# Editing a minibinder against a single-stranded DNA-binding protein

The target was a single-stranded DNA-binding protein from Pseudonocardiaceae.

Target sequence: MSLPSMSGTGNLVEDPTVRFTAAGKAVCEFRIAFNSRKFNKSSQEWEDGASCYLKATAWDQLAENISESLRKGATVNVVGRLKTDEWDDKNGGGKRSATVLELDSCGPDLGRATAAVNKVSRSTSGGGFGTPRPTGPVVGADDDPWGTPPAGKAGQDDEPPF

Starting minibinder sequence: SREEALYARARAFIEAVASGGLSSREIREPLRRYARENFPGLSAGEIGNYFYEALQALRDELSDEDFRAVSRQIRTVIRELARQ

This is the structural model for those sequences.
């Protein structure tokens, strides 16, 4: 059994904030708004529907990447798991709880924006795996702007489509 | 307050970077020394929080490139301090 998964497209309603645990792990937090549209038959126009607001959290490298890449107002595609956080009410009113989206992935939605993508090269023991290092352009002499060599690309063996 | 004084120390460091008094790309060792000297008794996470609050408050005074460079170095130093 695992926590329920969700995915969606939403908007950051605040800048992501970063904090560190006592052990020095980075955590990034922000709120996301998910909004629906509905068609009004009388006006023949689409209008605002329901809203869903969730607090999102991300950890470690994802937290760092989000804080460097996204700001209030960005549209993002997210995948994650839902969990309930509990804490005691400061006023002594008993326990409080909220459902939080713990992010597995997060990226800018490019429907109305562009992005520059920079690969993160600094990683621990696992980060170097599968990073292709294609050799130089061995077969760029075809005069084809696509550069497809007759013998195939140097990265074809270790860059499956994904 | 004590929190205000600690924040002011972190902000002074980030302001020195923003004004060009410190290189945004070579702050790792100065930052480590400053953190040890000016934040005694705090956990690595607490120190990181003061520096990140200051960094975010000065976000508009740094280029995106400088912001990323400073952010990465803060994270590196905090990770190093947490191992001790």
């Amino acid at each position: 059994m695992s926590l329920p998964s969700m995915s969606g497209t939403g908007n950051l309603v605040e800048d992501p904030t970063v904090r560190f645990t006592a052990a020095g792990k980075a955590v990034c937090e922000f709120r996301i708004a998910f909004n629906s549209r509905k068609f009004n038959k009388s006006s023949q126009e689409w209008e605002d529907g329901a809203s869903c607001y969730l607090k999102a959290t991300a950890w470690d490298q994802l937290a760092e990447n989000i804080s460097e890449s996204l700001r209030k107002g960005a549209t993002v595609n997210v995948v994650g798991r839902l969990k309930t956080d509990e804490w005691d009410d400061k006023n002594g009113g008993g326990k409080r709880s909220a459902t939080v989206l713990e992010l597995d992935s997060c990226g800018p939605d490019l429907g109305r924006a562009t992005a520059a993508v920079n690969k993160v090269s600094r990683s621990t023991s696992g980060g170097g795996f599968g990073t292709p290092r294609p050799t130089g352009p061995v077969v760029g002499a075809d005069d084809d702007p696509w550069g497809t060599p007759p013998a195939g690309k140097a990265g074809q063996d270790d860059e499956p489509p994904f | 307050s004590r929190e205000e004084a600690l924040y002011a120390r972190a902000r002074a460091f980030i302001e020195a970077v923003a004004s060009g008094g410190l290189s945004s790309r070579e702050i790792r060792e100065p930052l480590r020394r400053y953190a040890r000297e000016n934040f005694p008794g705090l956990s690595a996470g607490e120190i990181g929080n003061y520096f990140y609050e200051a960094l975010q408050a000065l976000r508009d005074e740094l280029s995106d490139e400088d912001f990323r460079a400073v952010s990465r170095q803060i994270r590196t130093v905090i990770r190093e301090l947490a191992r001790q």

All structures and outcomes came from computational modelling of the interface, not from experiment.

## Design 1: Arg75Phe/Thr76Trp

Arg75Phe/Thr76Trp gave a far better predicted binder than the starting sequence. In binder helix 4, Arg75 had rested on target Phe20 and formed salt bridges with Glu64 and Glu68. Phe75 gave up those bridges and lay against target Val18, Phe20, Ala26 and Glu64, suggesting that this largely nonpolar patch suited an aromatic ring. The pose shifted, letting binder Ser43 and Gly45 hydrogen-bond to the backbone of target Ala22. Binder Trp76 made no lasting contact, though its contribution was not isolated. This design became the template, the running best on which further edits were made.

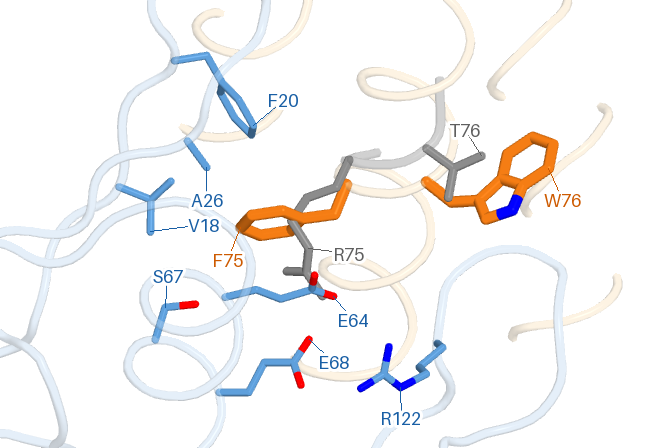
Arg75Phe/Thr76Trp near target Val18, Phe20, Ala26 and Glu64, with old side chains gray, new ones orange and target residues blue. Throughout, dashed lines are the polar contacts of just the one model drawn; a bond that most other predictions lack is treated as absent in the text.

## Design 2: Arg32Tyr/Gly45Ala

The calculation disfavored Arg32Tyr/Gly45Ala, and the template stood. Binder position 32, in helix 2, had no stable target contact before or after. In helix 3, Ala45 leaned on target Phe20 in place of glycine's backbone bond to Ala22. As the binder moved, its Ser43 and Gln56 also lost hydrogen bonds to the backbones of target Ala22 and Val18, respectively.

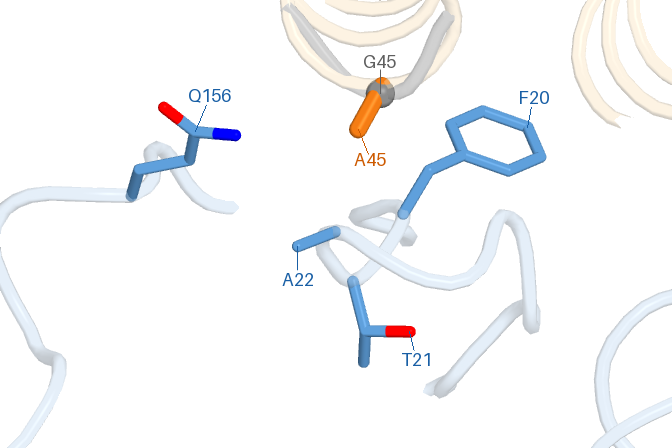
Gly45Ala near target Phe20, Thr21 and Ala22, with the old binder overlaid on the new pose.

## Design 3: Gly45Ala/Glu80Gln

Gly45Ala/Glu80Gln produced a far poorer predicted binder and was dropped. Binder Ala45 again met target Phe20, and the same hydrogen bonds disappeared, while position 80 in binder helix 4 stayed off the interface. The shared alanine probably drove the rearrangement, with too little in either design to compensate. The contacts did not explain the larger penalty here.

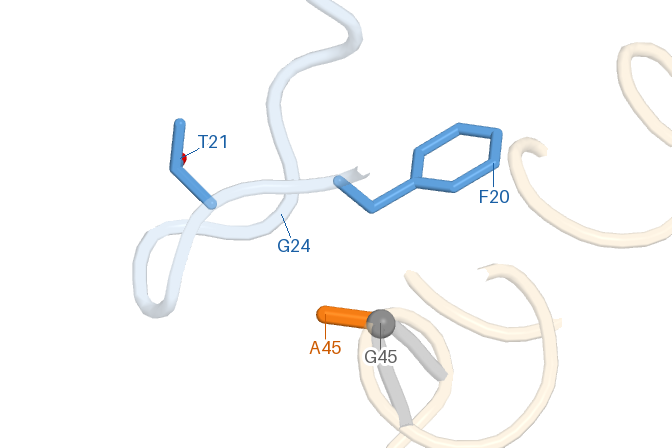
Gly45Ala beside target Phe20, Thr21 and Gly24, with the old binder superimposed on the new pose.

## Design 4: Tyr52Phe/Ile78Val

Tyr52Phe/Ile78Val was favored by the calculation and became the template. In binder helix 3, Phe52 kept tyrosine's contacts with target Val18 and Phe20. In helix 4, the smaller Val78 still touched target Phe20 and, in an adjusted pose, also reached Gly24. Trimming these side chains may have improved the fit around the target ring, but neither edit could be credited alone.

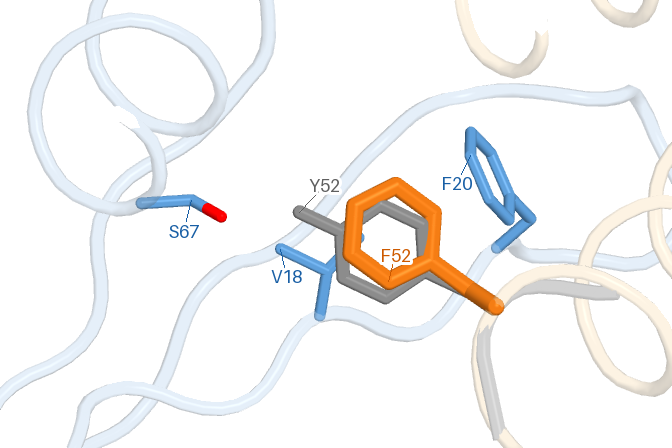
Tyr52Phe with target Val18, Phe20 and Ser67, the old binder placed on the new pose.

## Design 5: Glu65Asp/Glu80Gln

Predicted binding was essentially unchanged by Glu65Asp/Glu80Gln, so neither edit was kept. Both positions lay in binder helix 4 and lacked persistent target contacts in either form. The result suggested that Glu80Gln had not been the main liability in design 3.

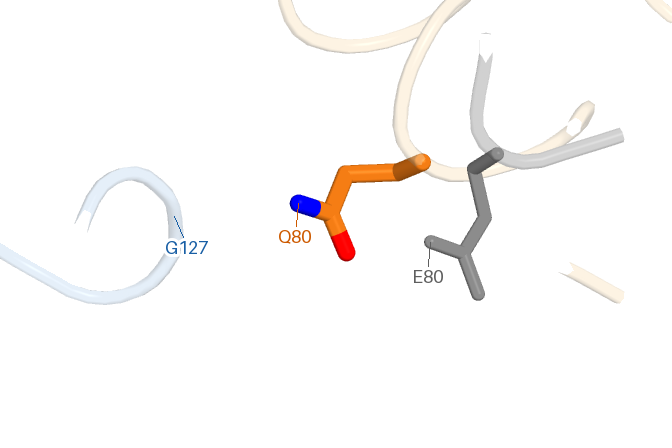
Glu80Gln shown with target Gly127.

## Design 6: Arg68Lys/Phe75Asn

Arg68Lys/Phe75Asn was strongly disfavored by the calculation and was discarded. In binder helix 4, Lys68 lay against target Glu68 as arginine had. Binder Asn75 retained target Phe20 and Glu64 but no longer reached Val18 or Ala26. A small polar amide is a poor cover for nonpolar surface, which made the lost ring the likelier cause.

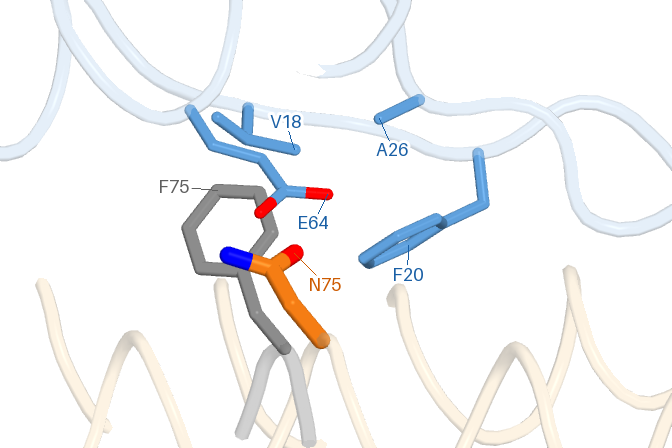
Phe75Asn among target Val18, Phe20, Ala26 and Glu64.

## Design 7: Arg28Phe/Arg68Trp

With Arg28Phe/Arg68Trp, the design was a much poorer predicted binder, leaving the template in place. In binder helix 2, Phe28 exchanged arginine's hydrogen bond to the target Gly126 backbone for contacts with Gly127 and Phe129. Binder Trp68 spread over target Ser67 as well as Glu68. The binder shifted, bringing its Trp76 onto target Gly127 and ending the packing of its Arg59 against target Arg71. The added aromatic contacts apparently did not repay the disturbance.

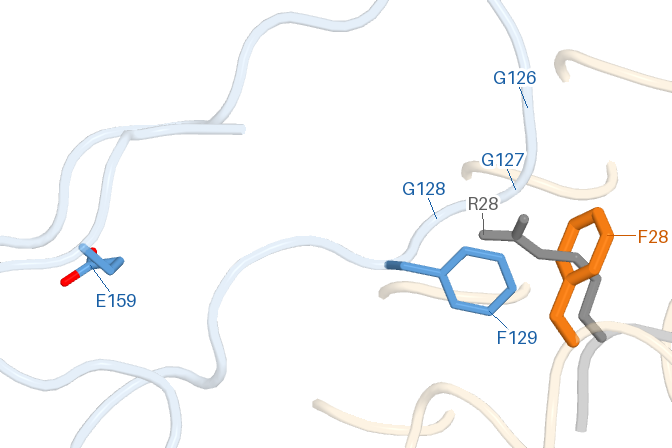
Arg28Phe beside target Gly126, Gly127, Gly128 and Phe129.

## Design 8: Ser24Ala/Gln56His

The calculation neither favored nor disfavored Ser24Ala/Gln56His, and the template was retained. In binder helix 2, Ala24 lost serine's contact with target Phe129. In helix 3, His56 settled on target Thr17, where glutamine had only grazed Pro16 and Thr17. These changes may have been minor or may have cancelled.

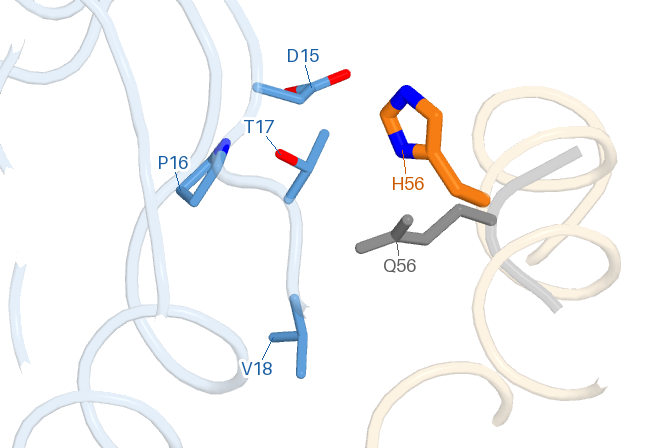
Gln56His alongside target Asp15, Pro16, Thr17 and Val18.

## Design 9: Arg25Glu/Phe52Tyr

Arg25Glu/Phe52Tyr yielded a comparable predicted binder and was not carried forward. The charge reversal in binder helix 2 removed only glancing contacts with target Gly127, Gly128 and Phe129. Binder Tyr52 covered target Val18 and Phe20 just as phenylalanine had. Either ring therefore seemed acceptable, hinting that Ile78Val had mattered in design 4, although the accompanying edit left this uncertain.

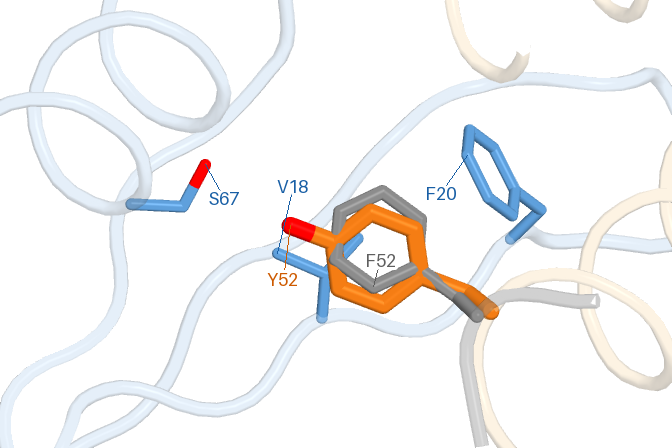
Phe52Tyr near target Val18, Phe20 and Ser67.

## Design 10: Gly45Leu/Arg72His

Gly45Leu/Arg72His made little difference to predicted binding, so the template stayed. Binder Leu45 lay on target Phe20 and Gly24, but the hydrogen bonds to target Ala22 were lost, and binder Ile74 left target Phe20. In helix 4, His72 made a backbone hydrogen bond with target Glu68, which arginine had only brushed. The bonds to target Ala22 thus appeared replaceable when other contacts formed.

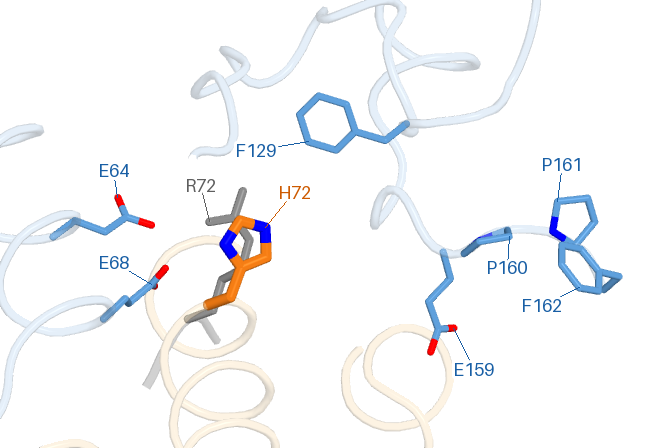
Arg72His with target Glu64, Glu68, Phe129 and Glu159.

## Design 11: Asn49Met/Arg68Leu

A far poorer predicted binder resulted from Asn49Met/Arg68Leu, and both edits were dropped. In binder helix 3, Asn49 had nestled against target Arg19 and Phe20 and hydrogen-bonded to the Phe20 backbone. Methionine, lacking the amide, only skimmed that phenylalanine. Binder Leu68 preserved the contact with target Glu68, so losing the asparagine was the more plausible cause.

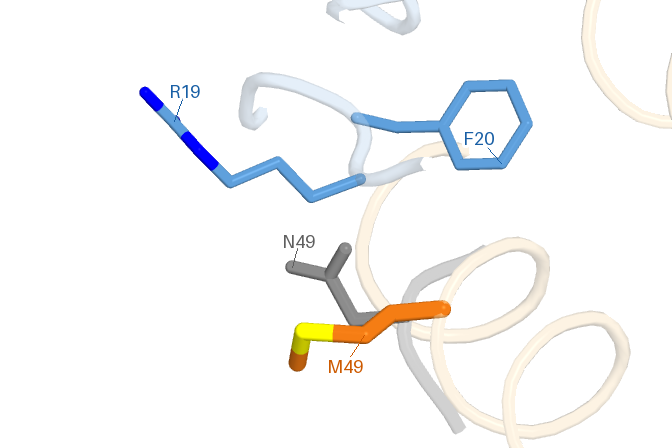
Asn49Met next to target Arg19 and Phe20.

## Design 12: Asp60Ser/Arg68Pro

Asp60Ser/Arg68Pro was disfavored by the calculation and set aside. In binder helix 3, Ser60 removed a negative charge near target Asp15 but also the salt bridge to target Arg71. Binder Asp64 lost its bridge to the same arginine. Pro68 still touched target Glu68, though proline may have strained binder helix 4. Either the lost charge pairing or that strain could have been responsible.

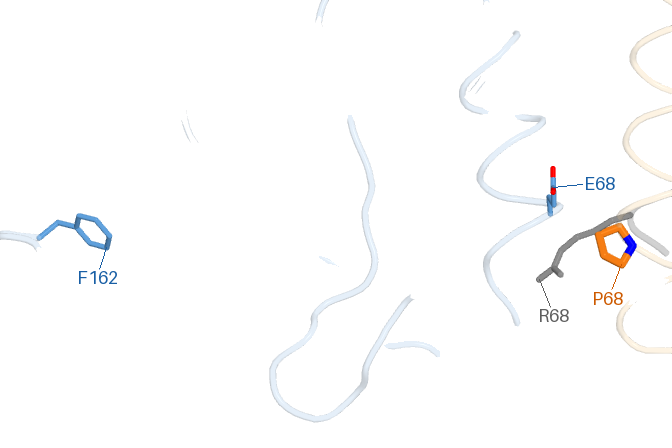
Arg68Pro shown with target Glu68 and Phe162.

## Design 13: Gly45Ala/Ser71Asn

Gly45Ala/Ser71Asn made a better predicted binder, which became the template. In binder helix 4, Ser71 had scarcely reached target Ser67 and Glu68, whereas the longer Asn71 hydrogen-bonded to Ser67. Binder Ala45 sat lightly against target Phe20 and Thr21. The bonds to target Ala22 vanished again, as did the contact between binder Ile74 and target Phe20. Given alanine's earlier showing, the new hydrogen bond was the likelier benefit, although the template had also changed since those designs.

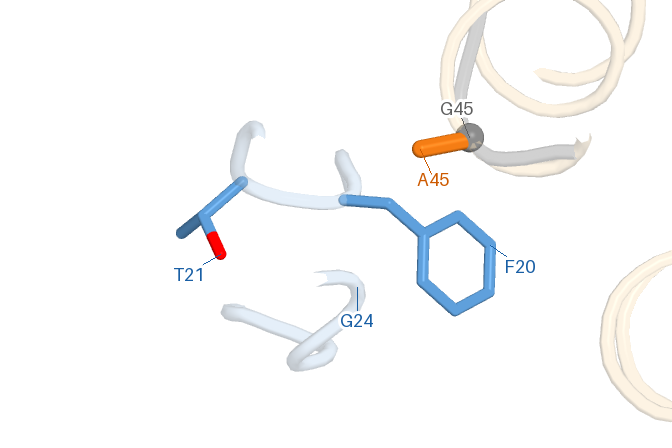
Gly45Ala near target Phe20, Thr21 and Gly24, with the old binder aligned to the new pose.

## Design 14: Phe52Met/Arg59Glu

The calculation disfavored Phe52Met/Arg59Glu, and the template held. Binder Met52 maintained contact with target Val18 and Phe20. In helix 3, Glu59 replaced a like-charge pairing with a salt bridge to target Arg71, but it sat near the negative target Asp15, and binder Asp60 lost its own bridge. Merely relocating a bridge, or giving up a rigid ring, may have outweighed the extra packing gained elsewhere on target Phe20 and Ala26.

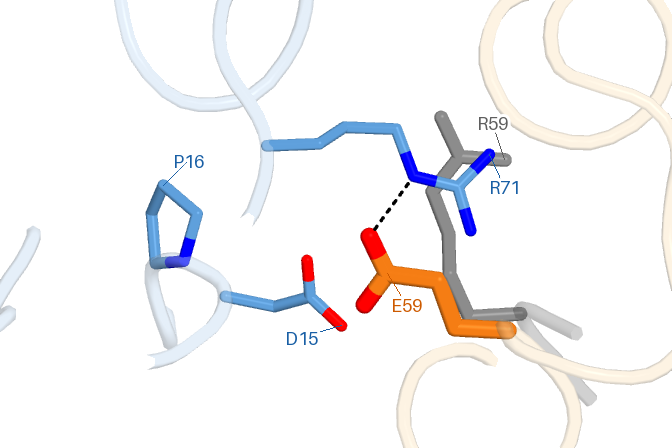
Arg59Glu among target Asp15, Pro16 and Arg71.

## Design 15: Asn49Val/Glu80Leu

Asn49Val/Glu80Leu led to a much poorer predicted binder and was not kept. The binder adopted a different pose, with Val49 against target Ala22 and without asparagine's hold on Arg19 and Phe20. Binder position 80 remained uninvolved. As with methionine, the side chain's inability to bond to the target backbone offered the simplest explanation.

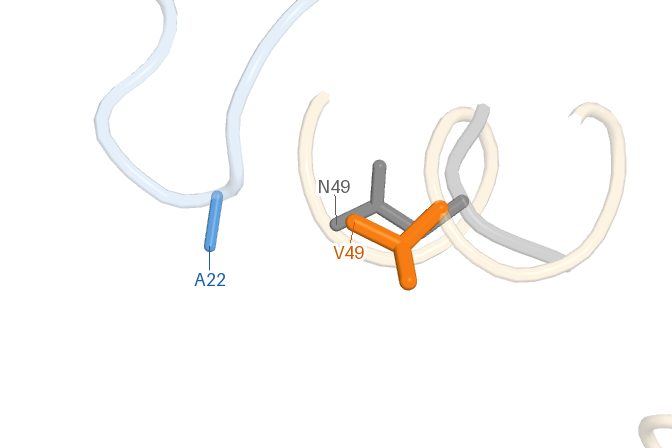
Asn49Val beside target Ala22, with the old binder overlaid on the new pose.

## Design 16: Asn49Ser/Asn71Tyr

Asn49Ser/Asn71Tyr was heavily disfavored by the calculation, leaving the template unchanged. No reliable pose emerged, so the new contacts could not be read. The edits removed the binder amides that had bonded to target Phe20 and Ser67. Serine may have been too short and tyrosine too bulky to stand in for them.

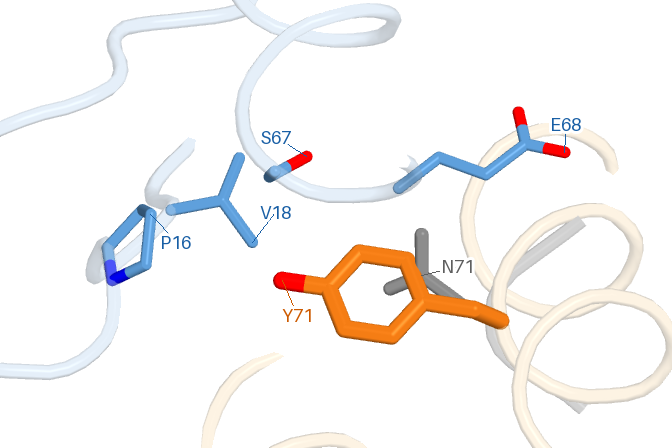
Asn71Tyr with target Pro16, Val18, Ser67 and Glu68.

## Design 17: Arg25Ser/Arg68Ala

Arg25Ser/Arg68Ala left predicted binding about level and was not adopted. Binder Ser25 lost faint contacts with target Gln156 and Asp158. Binder Ala68 only grazed target Glu68, giving up arginine's packing and its hydrogen bond to that backbone. The arginine therefore seemed dispensable, and earlier setbacks involving it more probably reflected the partner edits or the particular replacements.

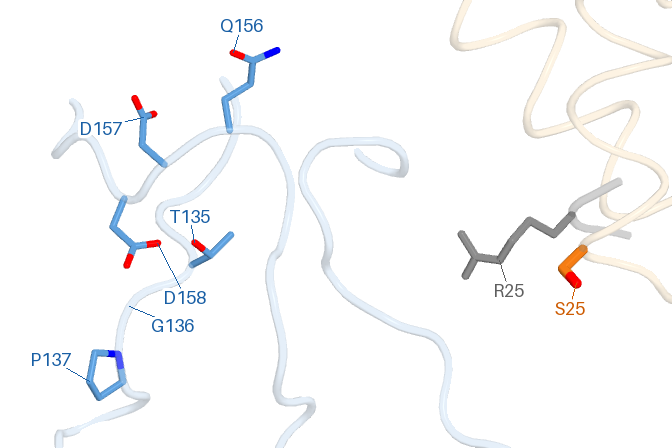
Arg25Ser near target Gln156, Asp157 and Asp158.

## Design 18: Ala45Ser/Phe75Ile

Ala45Ser/Phe75Ile gave a far poorer predicted binder and was discarded. Binder Ser45 touched target Phe20 and bonded to the Thr21 backbone, but binder Ile75 fell short of target Val18. In the shifted pose, binder Asn49 stopped packing against target Phe20, and binder Gln56 switched its hydrogen bond from target Val18 to Asp15. Isoleucine echoed asparagine at binder position 75, suggesting that the ring's shape and reach mattered beyond hydrophobicity.

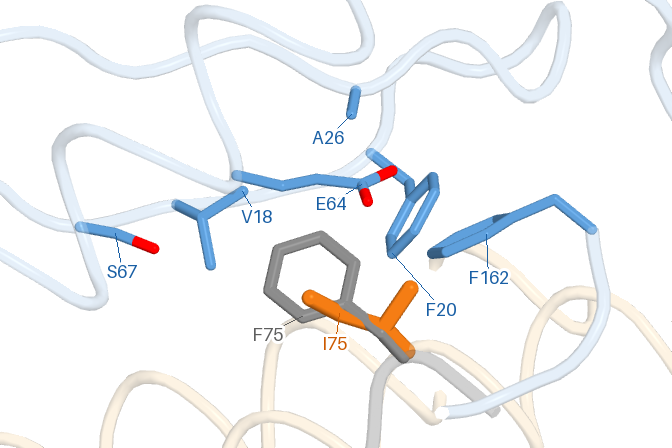
Phe75Ile among target Val18, Phe20, Ala26 and Glu64.

## Gly45Ala/Tyr52Phe/Ser71Asn/Arg75Phe/Thr76Trp/Ile78Val

Design 13, which also carried the edits of designs 1 and 4, was the best overall. It was a far better predicted binder than the start, with a confidently modelled interface.

Final sequence: SREEALYARARAFIEAVASGGLSSREIREPLRRYARENFPGLSAAEIGNYFFEALQALRDELSDEDFRAVNRQIFWVVRELARQ

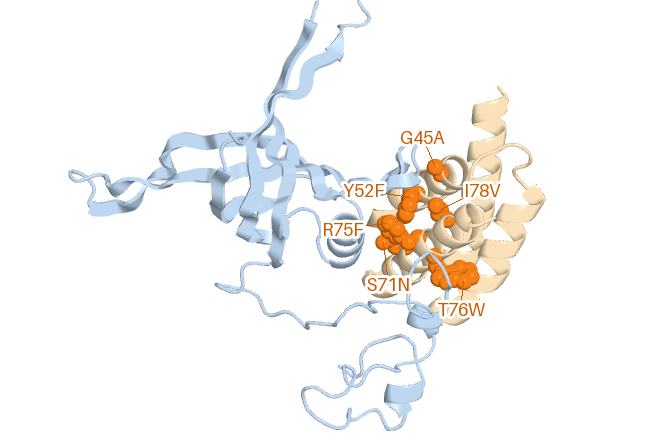
The whole final complex, with the target pale blue, the binder pale orange and side chains that differ from the start as orange spheres.

## What the predictions favored

The predictions favored a nonpolar cluster from binder helices 3 and 4 over the target strand bearing Val18 and Phe20. It comprised phenylalanine at binder position 75, either phenylalanine or tyrosine at 52, and a compact valine at 78. Beside it, the preferred polar side chains were amides: binder Asn49 bonded to the backbone of target Phe20, and binder Asn71 to target Ser67. Binder Gln56 bonded to the target Val18 backbone, though histidine had been tolerated there.

Complementary charges surrounded this core. Binder Asp60 and Asp64 paired with target Arg71, binder Arg79 with target Glu64, binder Arg72 with target Glu68 and Glu159, and binder Arg28 with target Asp158. None of these pairs was tested alone. Binder positions 24, 25 and 65 appeared permissive, 68 accepted alanine, and results at 45 depended on context.

The clearest things to avoid were replacing binder Asn49 or removing the Phe75 ring, since every design that did so was a far poorer predicted binder. Proline or tryptophan at binder position 68 and loss of the Asp60 salt bridge also accompanied poorer predictions. Because edits always came in pairs, each of these preferences remained an inference.